User: The target is the sulfur carrier subunit of molybdopterin synthase from Gammaproteobacteria. Its site spans a strand, helical segments and adjoining loops, and the binder is an antibody Fv.

Target: MASRGQSVKVLFFAKLREQLGSSGLELDIPACTVAELKQALITHSQGAWREALEQDNLICAVNQGVAHDQRQVEPGDEVAFFPPVTGG

Starting design: VH: EVQLVQSGAEVKKPGESLKISCKGSGYHRFVSLFGWVRQMPGKGLEWMGIIDYFFSEIRYSPSFQGQVTISADKSITTAYLQWSSLKASDTAMYYCARGGEEDSWTFAYWGQGTLVTVSS VL: DIVMTQTPLSSPVTLGQPASISCRSSQSLVNGDGDNLLSWLQQRPGQPPRLLIYKASNRFSGVPDRFSGSGAGTDFTLKISRVEAEDVGVYYCMQHLNKTYTFGGGTKVEIK

Structure prediction before any mutation:
Amino acid sequence: MASRGQSVKVLFFAKLREQLGSSGLELDIPACTVAELKQALITHSQGAWREALEQDNLICAVNQGVAHDQRQVEPGDEVAFFPPVTGG
Amino acid sequence: EVQLVQSGAEVKKPGESLKISCKGSGYHRFVSLFGWVRQMPGKGLEWMGIIDYFFSEIRYSPSFQGQVTISADKSITTAYLQWSSLKASDTAMYYCARGGEEDSWTFAYWGQGTLVTVSS
Amino acid sequence: DIVMTQTPLSSPVTLGQPASISCRSSQSLVNGDGDNLLSWLQQRPGQPPRLLIYKASNRFSGVPDRFSGSGAGTDFTLKISRVEAEDVGVYYCMQHLNKTYTFGGGTKVEIK
């Protein structure tokens, strides 16, 4: 019974919530990179999320650590996306 | 190669329950869509619904909402279609379908079909 | 619901001659990426459906090049450049915009 159905928890923050119409979701997806996770989310939305998720300087954190597109995501991880910071 | 193998033909009486299956193999690791399609004898294709088990998303055609239950077992990549109480009008061929790498949401691969006969 | 209207209902064709099938949708089938979410399926007698064309004009793997799709928005066409005996069957268009699905009524292609 333990560890059955571990998922990846995805969270969207700040203006991404409005842009995507979502605060987050959970995926029963196999281990993947952040880039592969973004692609799965874009496919799920039938392309509607592509502009937001492929924008330059999108900020991603995996388990509260800032991460790049090649960072490995495992079942049970939390992945957060934030919009780019301007002026900063 | 992608393969979808459906459970065998069924002969049932009205009021009986039924659960049929579709087992998939050989597909791209990020394609999790299964769809169910009905074809009544001598008729065209009718969409019943889909399940995307990575996202725990199920959608039914309005004509089938509340009439059937679609589910999947992620550990063995099998989709299910079930009725709690069959009607004679449920007599039909039932196909499962699955997305492809080129378009995850089209019905790129199809099972061989399961013939369900419901007669009093 | 998006309504798909398919013509003709029946297309008897001499072997080696072309066939053309039309599909019209009640609304545009263009998604957020600019793709037309229209597929063409073939169902040979006694067989399950088989994907021929996806996203209006792309041939699926293993589909002979005598099959081609065209069109955009609401009007789509499937052409078979030279009909062969194994092309006998019913052809369906299918849309999947917004994760909902609608089939056309089908076009029976047969050898006369």

How should I read the comparisons?

Advisor: Every structure and outcome reflects how a prediction model sees the interface, with nothing measured in a lab. Each design is compared with the parent, the best so far. Binder residues are marked HC (heavy chain) or LC (light chain), and unmarked residues are the target's. Numbering is sequential along each chain.

User: What does HC F54I do?

Advisor: HC Phe54, in CDR-H2, rests against Ile29 and Pro30 and shares a backbone hydrogen bond with Asp28. The swap is expected to enhance affinity greatly, and this design becomes the parent. Isoleucine keeps that bond and lies against Leu27, Asp28 and Ile29, so its branched shape probably fits the strand's end better.

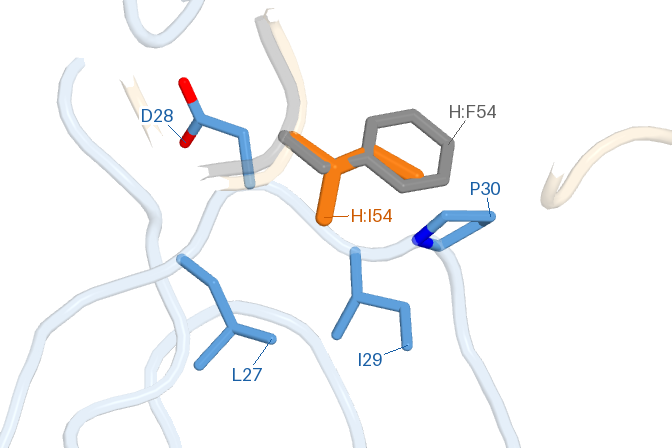
HC F54I, with the old side chain gray, the new one orange, and target Leu27, Asp28, Ile29 and Pro30 blue. Dashes in these pictures mark polar contacts in a single prediction; only those that persist from model to model count as bonds in the text.

User: And LC L37T?

Advisor: LC Leu37, in CDR-L1, only grazes Gln46. Computed binding goes up, so the swap is carried forward. Threonine makes no lasting target contact, but LC Gly32 gains a backbone hydrogen bond with Gln46. The smaller residue may let the loop settle closer.

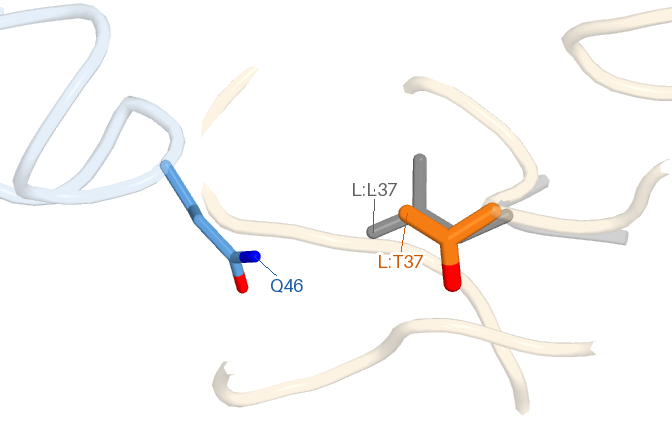
LC L37T beside target Gln46.

User: What about HC I54Y?

Advisor: HC Ile54 contacts Leu27, Asp28 and Ile29. With tyrosine, the design is a far poorer predicted binder. The ring trades Leu27 for Pro30, HC Phe55 loses Leu41, and framework HC Lys74 loses its hydrogen bond to the Asp28 backbone. Like phenylalanine, tyrosine seems too bulky here.

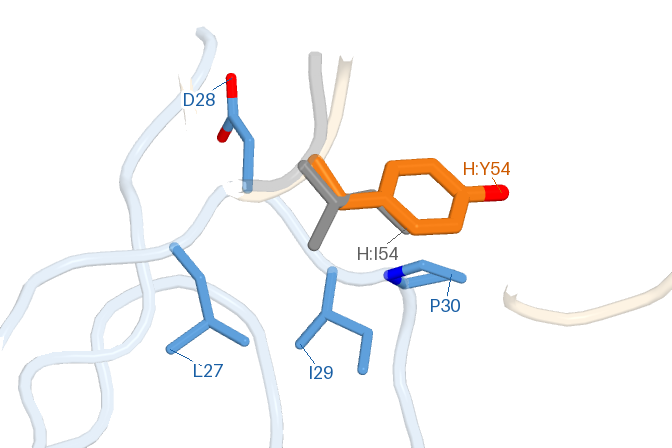
HC I54Y with target Leu27, Asp28, Ile29 and Pro30.

User: How does HC F55H fare?

Advisor: HC Phe55, in CDR-H2, sits among Leu25, Leu27, Ala40, Leu41 and His44. The modelled interface deteriorates sharply, and the binder cannot be placed reliably. Histidine's smaller, more polar ring probably suits this largely hydrophobic patch poorly.

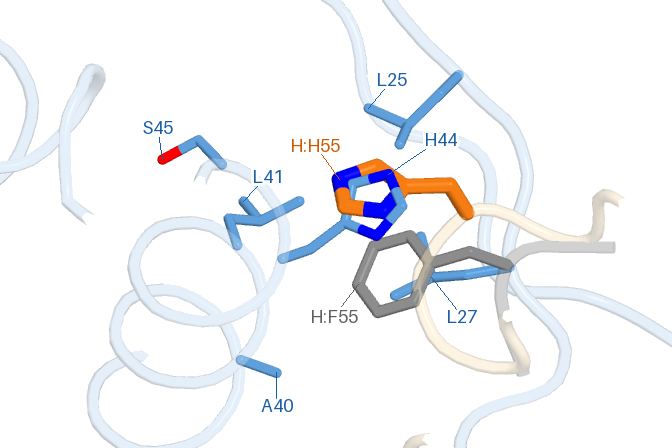
HC F55H laid onto the parent's pose, with target Leu25, Leu27, Ala40, Leu41, His44 and Ser45.

User: What happens with HC F30I?

Advisor: HC Phe30, in CDR-H1, covers Ile29, Pro30, Cys32 and Glu36. This swap is predicted to diminish binding severely. No trustworthy arrangement emerges, so the reason is uncertain, but isoleucine may lack the reach and flat face this surface needs.

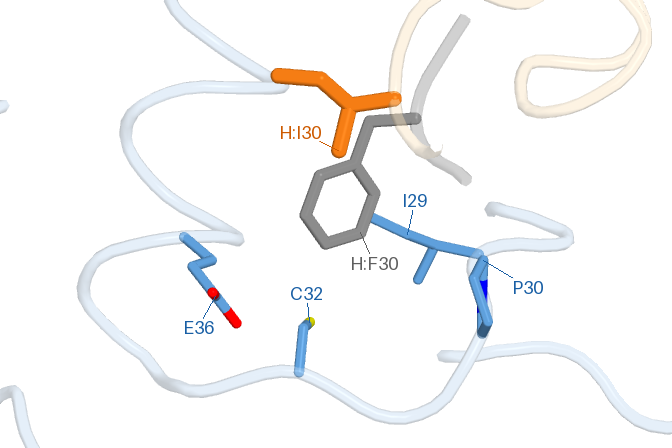
HC F30I near target Ile29, Pro30, Cys32 and Glu36.

User: And HC F55D?

Advisor: This replaces the ring lying among the target's leucines, Ala40 and His44. Computed binding goes down steeply, leaving the binder's position uncertain. Burying a negative charge among nonpolar side chains would likely be costly.

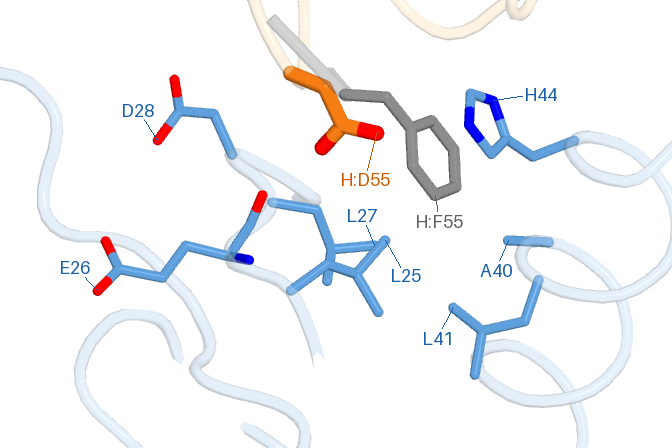
HC F55D laid onto the parent's pose, with target residues including Leu25, Leu27, Leu41 and His44.

User: What does LC D33I change?

Advisor: LC Asp33, in CDR-L1, touches Gly47 and forms a salt bridge with Arg50. Isoleucine is expected to reduce affinity. It retains only Gly47, and the LC Gly32 bond to Gln46 disappears. The charge pair probably helps hold this loop in place.

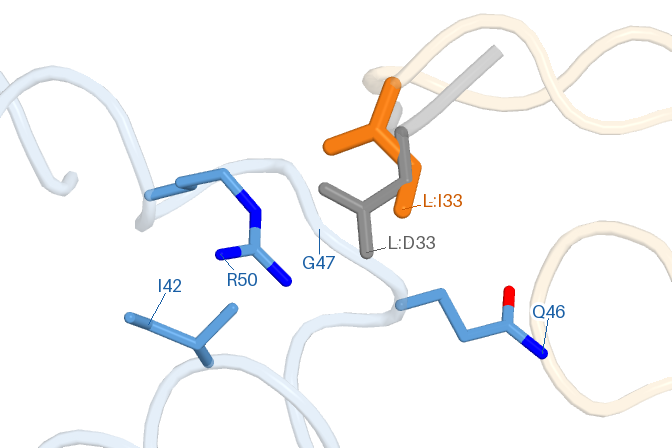
LC D33I with target Ile42, Gln46, Gly47 and Arg50.

User: How about HC I54G?

Advisor: The parent's isoleucine lies along Leu27, Asp28 and Ile29. Glycine makes a much poorer predicted binder. Only the backbone bond to Asp28 survives at this position, while HC Phe55 loses Ala40 and Leu41, and HC Lys74 its hydrogen bond to Asp28. A side chain here apparently braces its neighbours too.

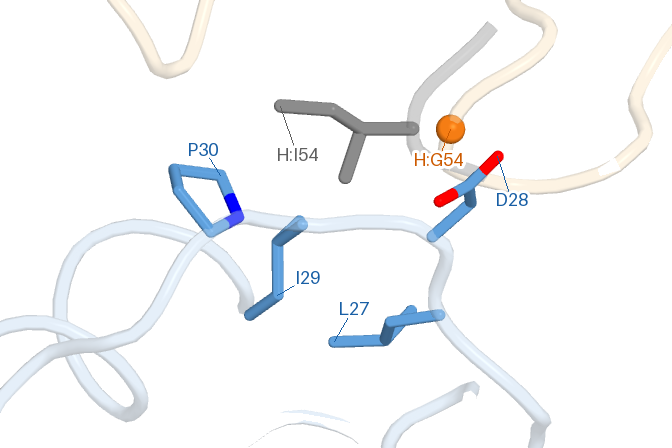
HC I54G alongside target Leu27, Asp28, Ile29 and Pro30.

User: And LC H96E?

Advisor: LC His96, in CDR-L3, hydrogen-bonds to Gln46 through its own backbone. Computed binding is about the same, and the parent stays. Glutamate makes the same bond, which plausibly explains why the side chain matters little.

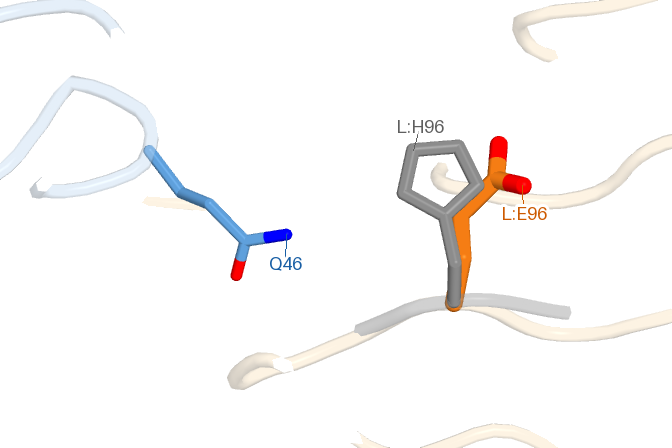
LC H96E next to target Gln46.

User: What follows from LC K99L?

Advisor: LC Lys99, also in CDR-L3, leans on His44 and hydrogen-bonds to its side chain and backbone. The modelled interface deteriorates. Leucine merely brushes Gln46, and HC Trp105 loses contact with that residue. The likely cause is that leucine's side chain cannot donate hydrogen bonds.

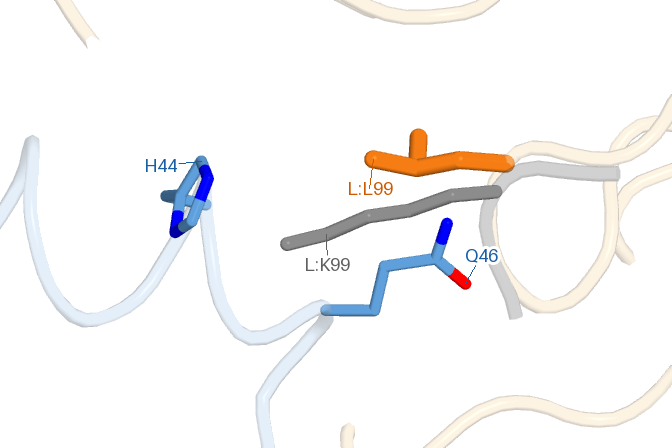
LC K99L with target His44 and Gln46.

User: What about HC D52A?

Advisor: HC Asp52, in CDR-H2, has only marginal contact with His44. Alanine is predicted to diminish binding greatly. It has no stable target contact, HC Phe55 loses Leu25 and Leu41, and HC Trp105 loses His44. Aspartate may organize the surrounding loops, a role its direct contacts would not reveal.

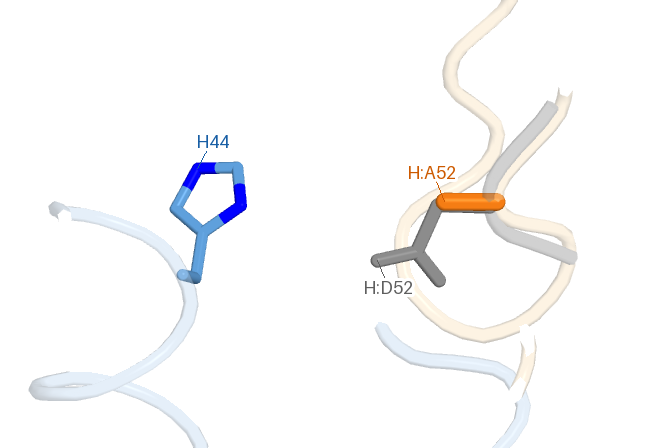
HC D52A near target His44.

User: How does HC R29K compare?

Advisor: HC Arg29, in CDR-H1, touches Pro30, hydrogen-bonds to the Ala31 backbone and forms a salt bridge with Glu36. Expected affinity is essentially unchanged, so the parent keeps arginine. Lysine preserves the Pro30 and Ala31 contacts without the salt bridge, suggesting that the bridge adds little.

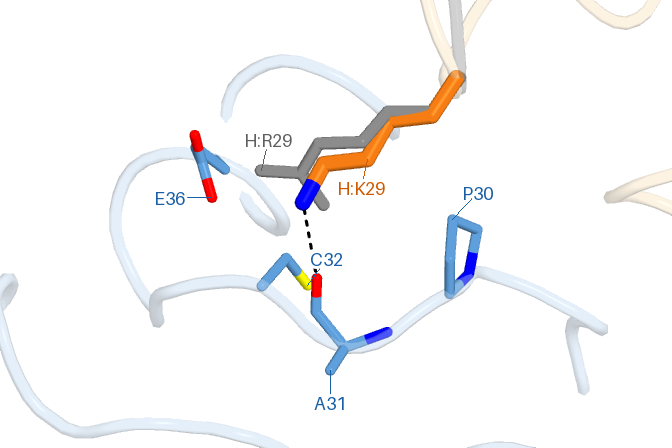
HC R29K with target Pro30, Ala31, Cys32 and Glu36.

User: And HC F30W?

Advisor: HC Phe30 spans Ile29, Pro30, Cys32 and Glu36. With tryptophan, computed binding goes down markedly. The larger ring keeps Ile29 and Cys32 and reaches Ala40, but leaves Pro30 and Glu36, probably because it must shift to fit.

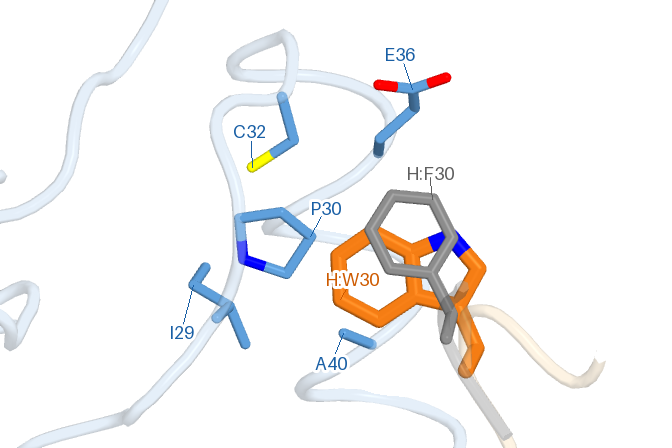
HC F30W among target Ile29, Pro30, Cys32, Glu36 and Ala40.

User: What does HC F30Y do?

Advisor: It adds a hydroxyl to the ring contacting that same patch. This is expected to reduce affinity substantially. Tyrosine keeps Ile29, Cys32 and Glu36 and hydrogen-bonds to the glutamate, but loses Pro30. The new bond may not repay the cost of displacing the ring or partly burying a polar group.

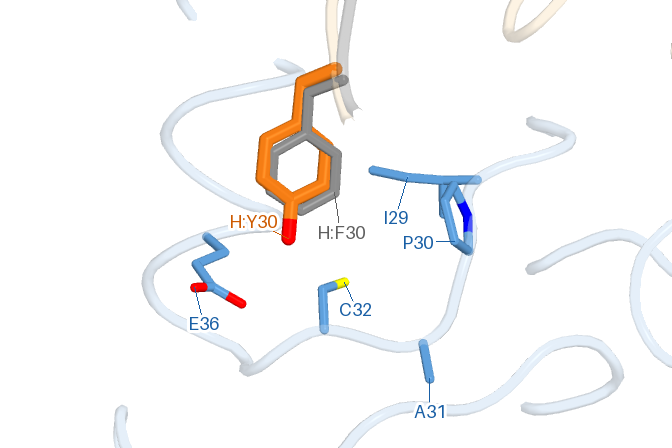
HC F30Y with target Ile29, Pro30, Ala31, Cys32 and Glu36.

User: How about HC S104K?

Advisor: HC Ser104, in CDR-H3, scarcely reaches Thr43. The modelled interface improves, making this design the parent. Lysine lies against Thr43 and hydrogen-bonds to His44, while HC Asp52 now presses against His44 too. Its length probably spans a gap that serine cannot.

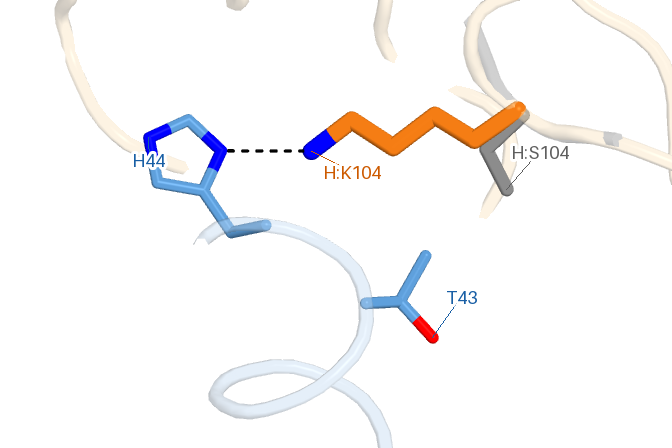
HC S104K beside target Thr43 and His44.

User: And HC F30G?

Advisor: This removes the side chain covering Ile29, Pro30, Cys32 and Glu36. The design is a far poorer predicted binder, with no dependable placement on the target. Glycine presumably leaves the patch uncovered and may loosen the loop.

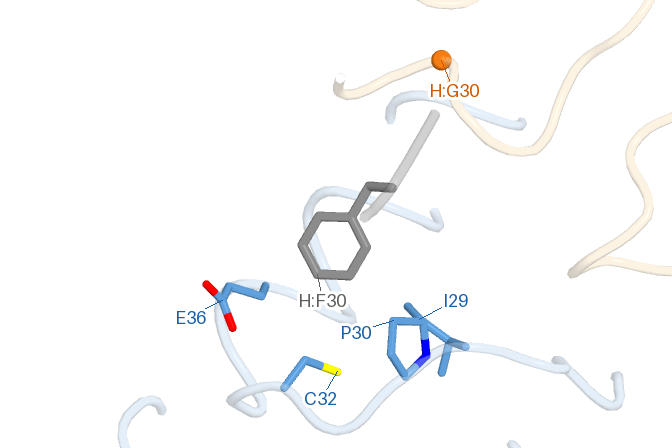
HC F30G laid onto the parent's pose, with target Ile29, Pro30, Cys32 and Glu36.

User: Which design ranks highest overall?

Advisor: The one carrying HC F54I + LC L37T + HC S104K. It is a far better predicted binder than the start, and its interface is modelled with confidence.

Its sequence: VH: EVQLVQSGAEVKKPGESLKISCKGSGYHRFVSLFGWVRQMPGKGLEWMGIIDYIFSEIRYSPSFQGQVTISADKSITTAYLQWSSLKASDTAMYYCARGGEEDKWTFAYWGQGTLVTVSS VL: DIVMTQTPLSSPVTLGQPASISCRSSQSLVNGDGDNTLSWLQQRPGQPPRLLIYKASNRFSGVPDRFSGSGAGTDFTLKISRVEAEDVGVYYCMQHLNKTYTFGGGTKVEIK

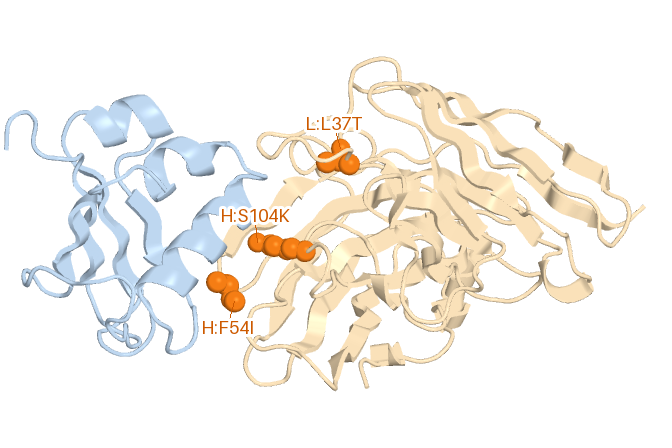
The whole final complex, with the target pale blue, the binder pale orange and side chains differing from the start as orange spheres.

User: So what does this target want from a binder?

Advisor: The predictions favor closely fitted hydrophobic side chains: phenylalanine at HC 30 over Ile29, Pro30 and Cys32, isoleucine at HC 54 beside Asp28 and Ile29, and phenylalanine at HC 55 in the leucine-rich patch.

Around these, they favor polar partners. HC Asp52, HC Lys104 and LC Lys99 gather at His44, where HC Trp105 also sits, and LC Asp33 pairs with Arg50. Gln46 is held by LC backbone hydrogen bonds, apparently helped by the smaller threonine at LC 37. HC 29 tolerates lysine, and LC 96 glutamate.

They argue against resizing the ring at HC 30 or adding a hydroxyl to it, against aromatics or glycine at HC 54, and against polar or charged residues at HC 55. They also disfavor nonpolar replacements at HC 52, LC 33 and LC 99.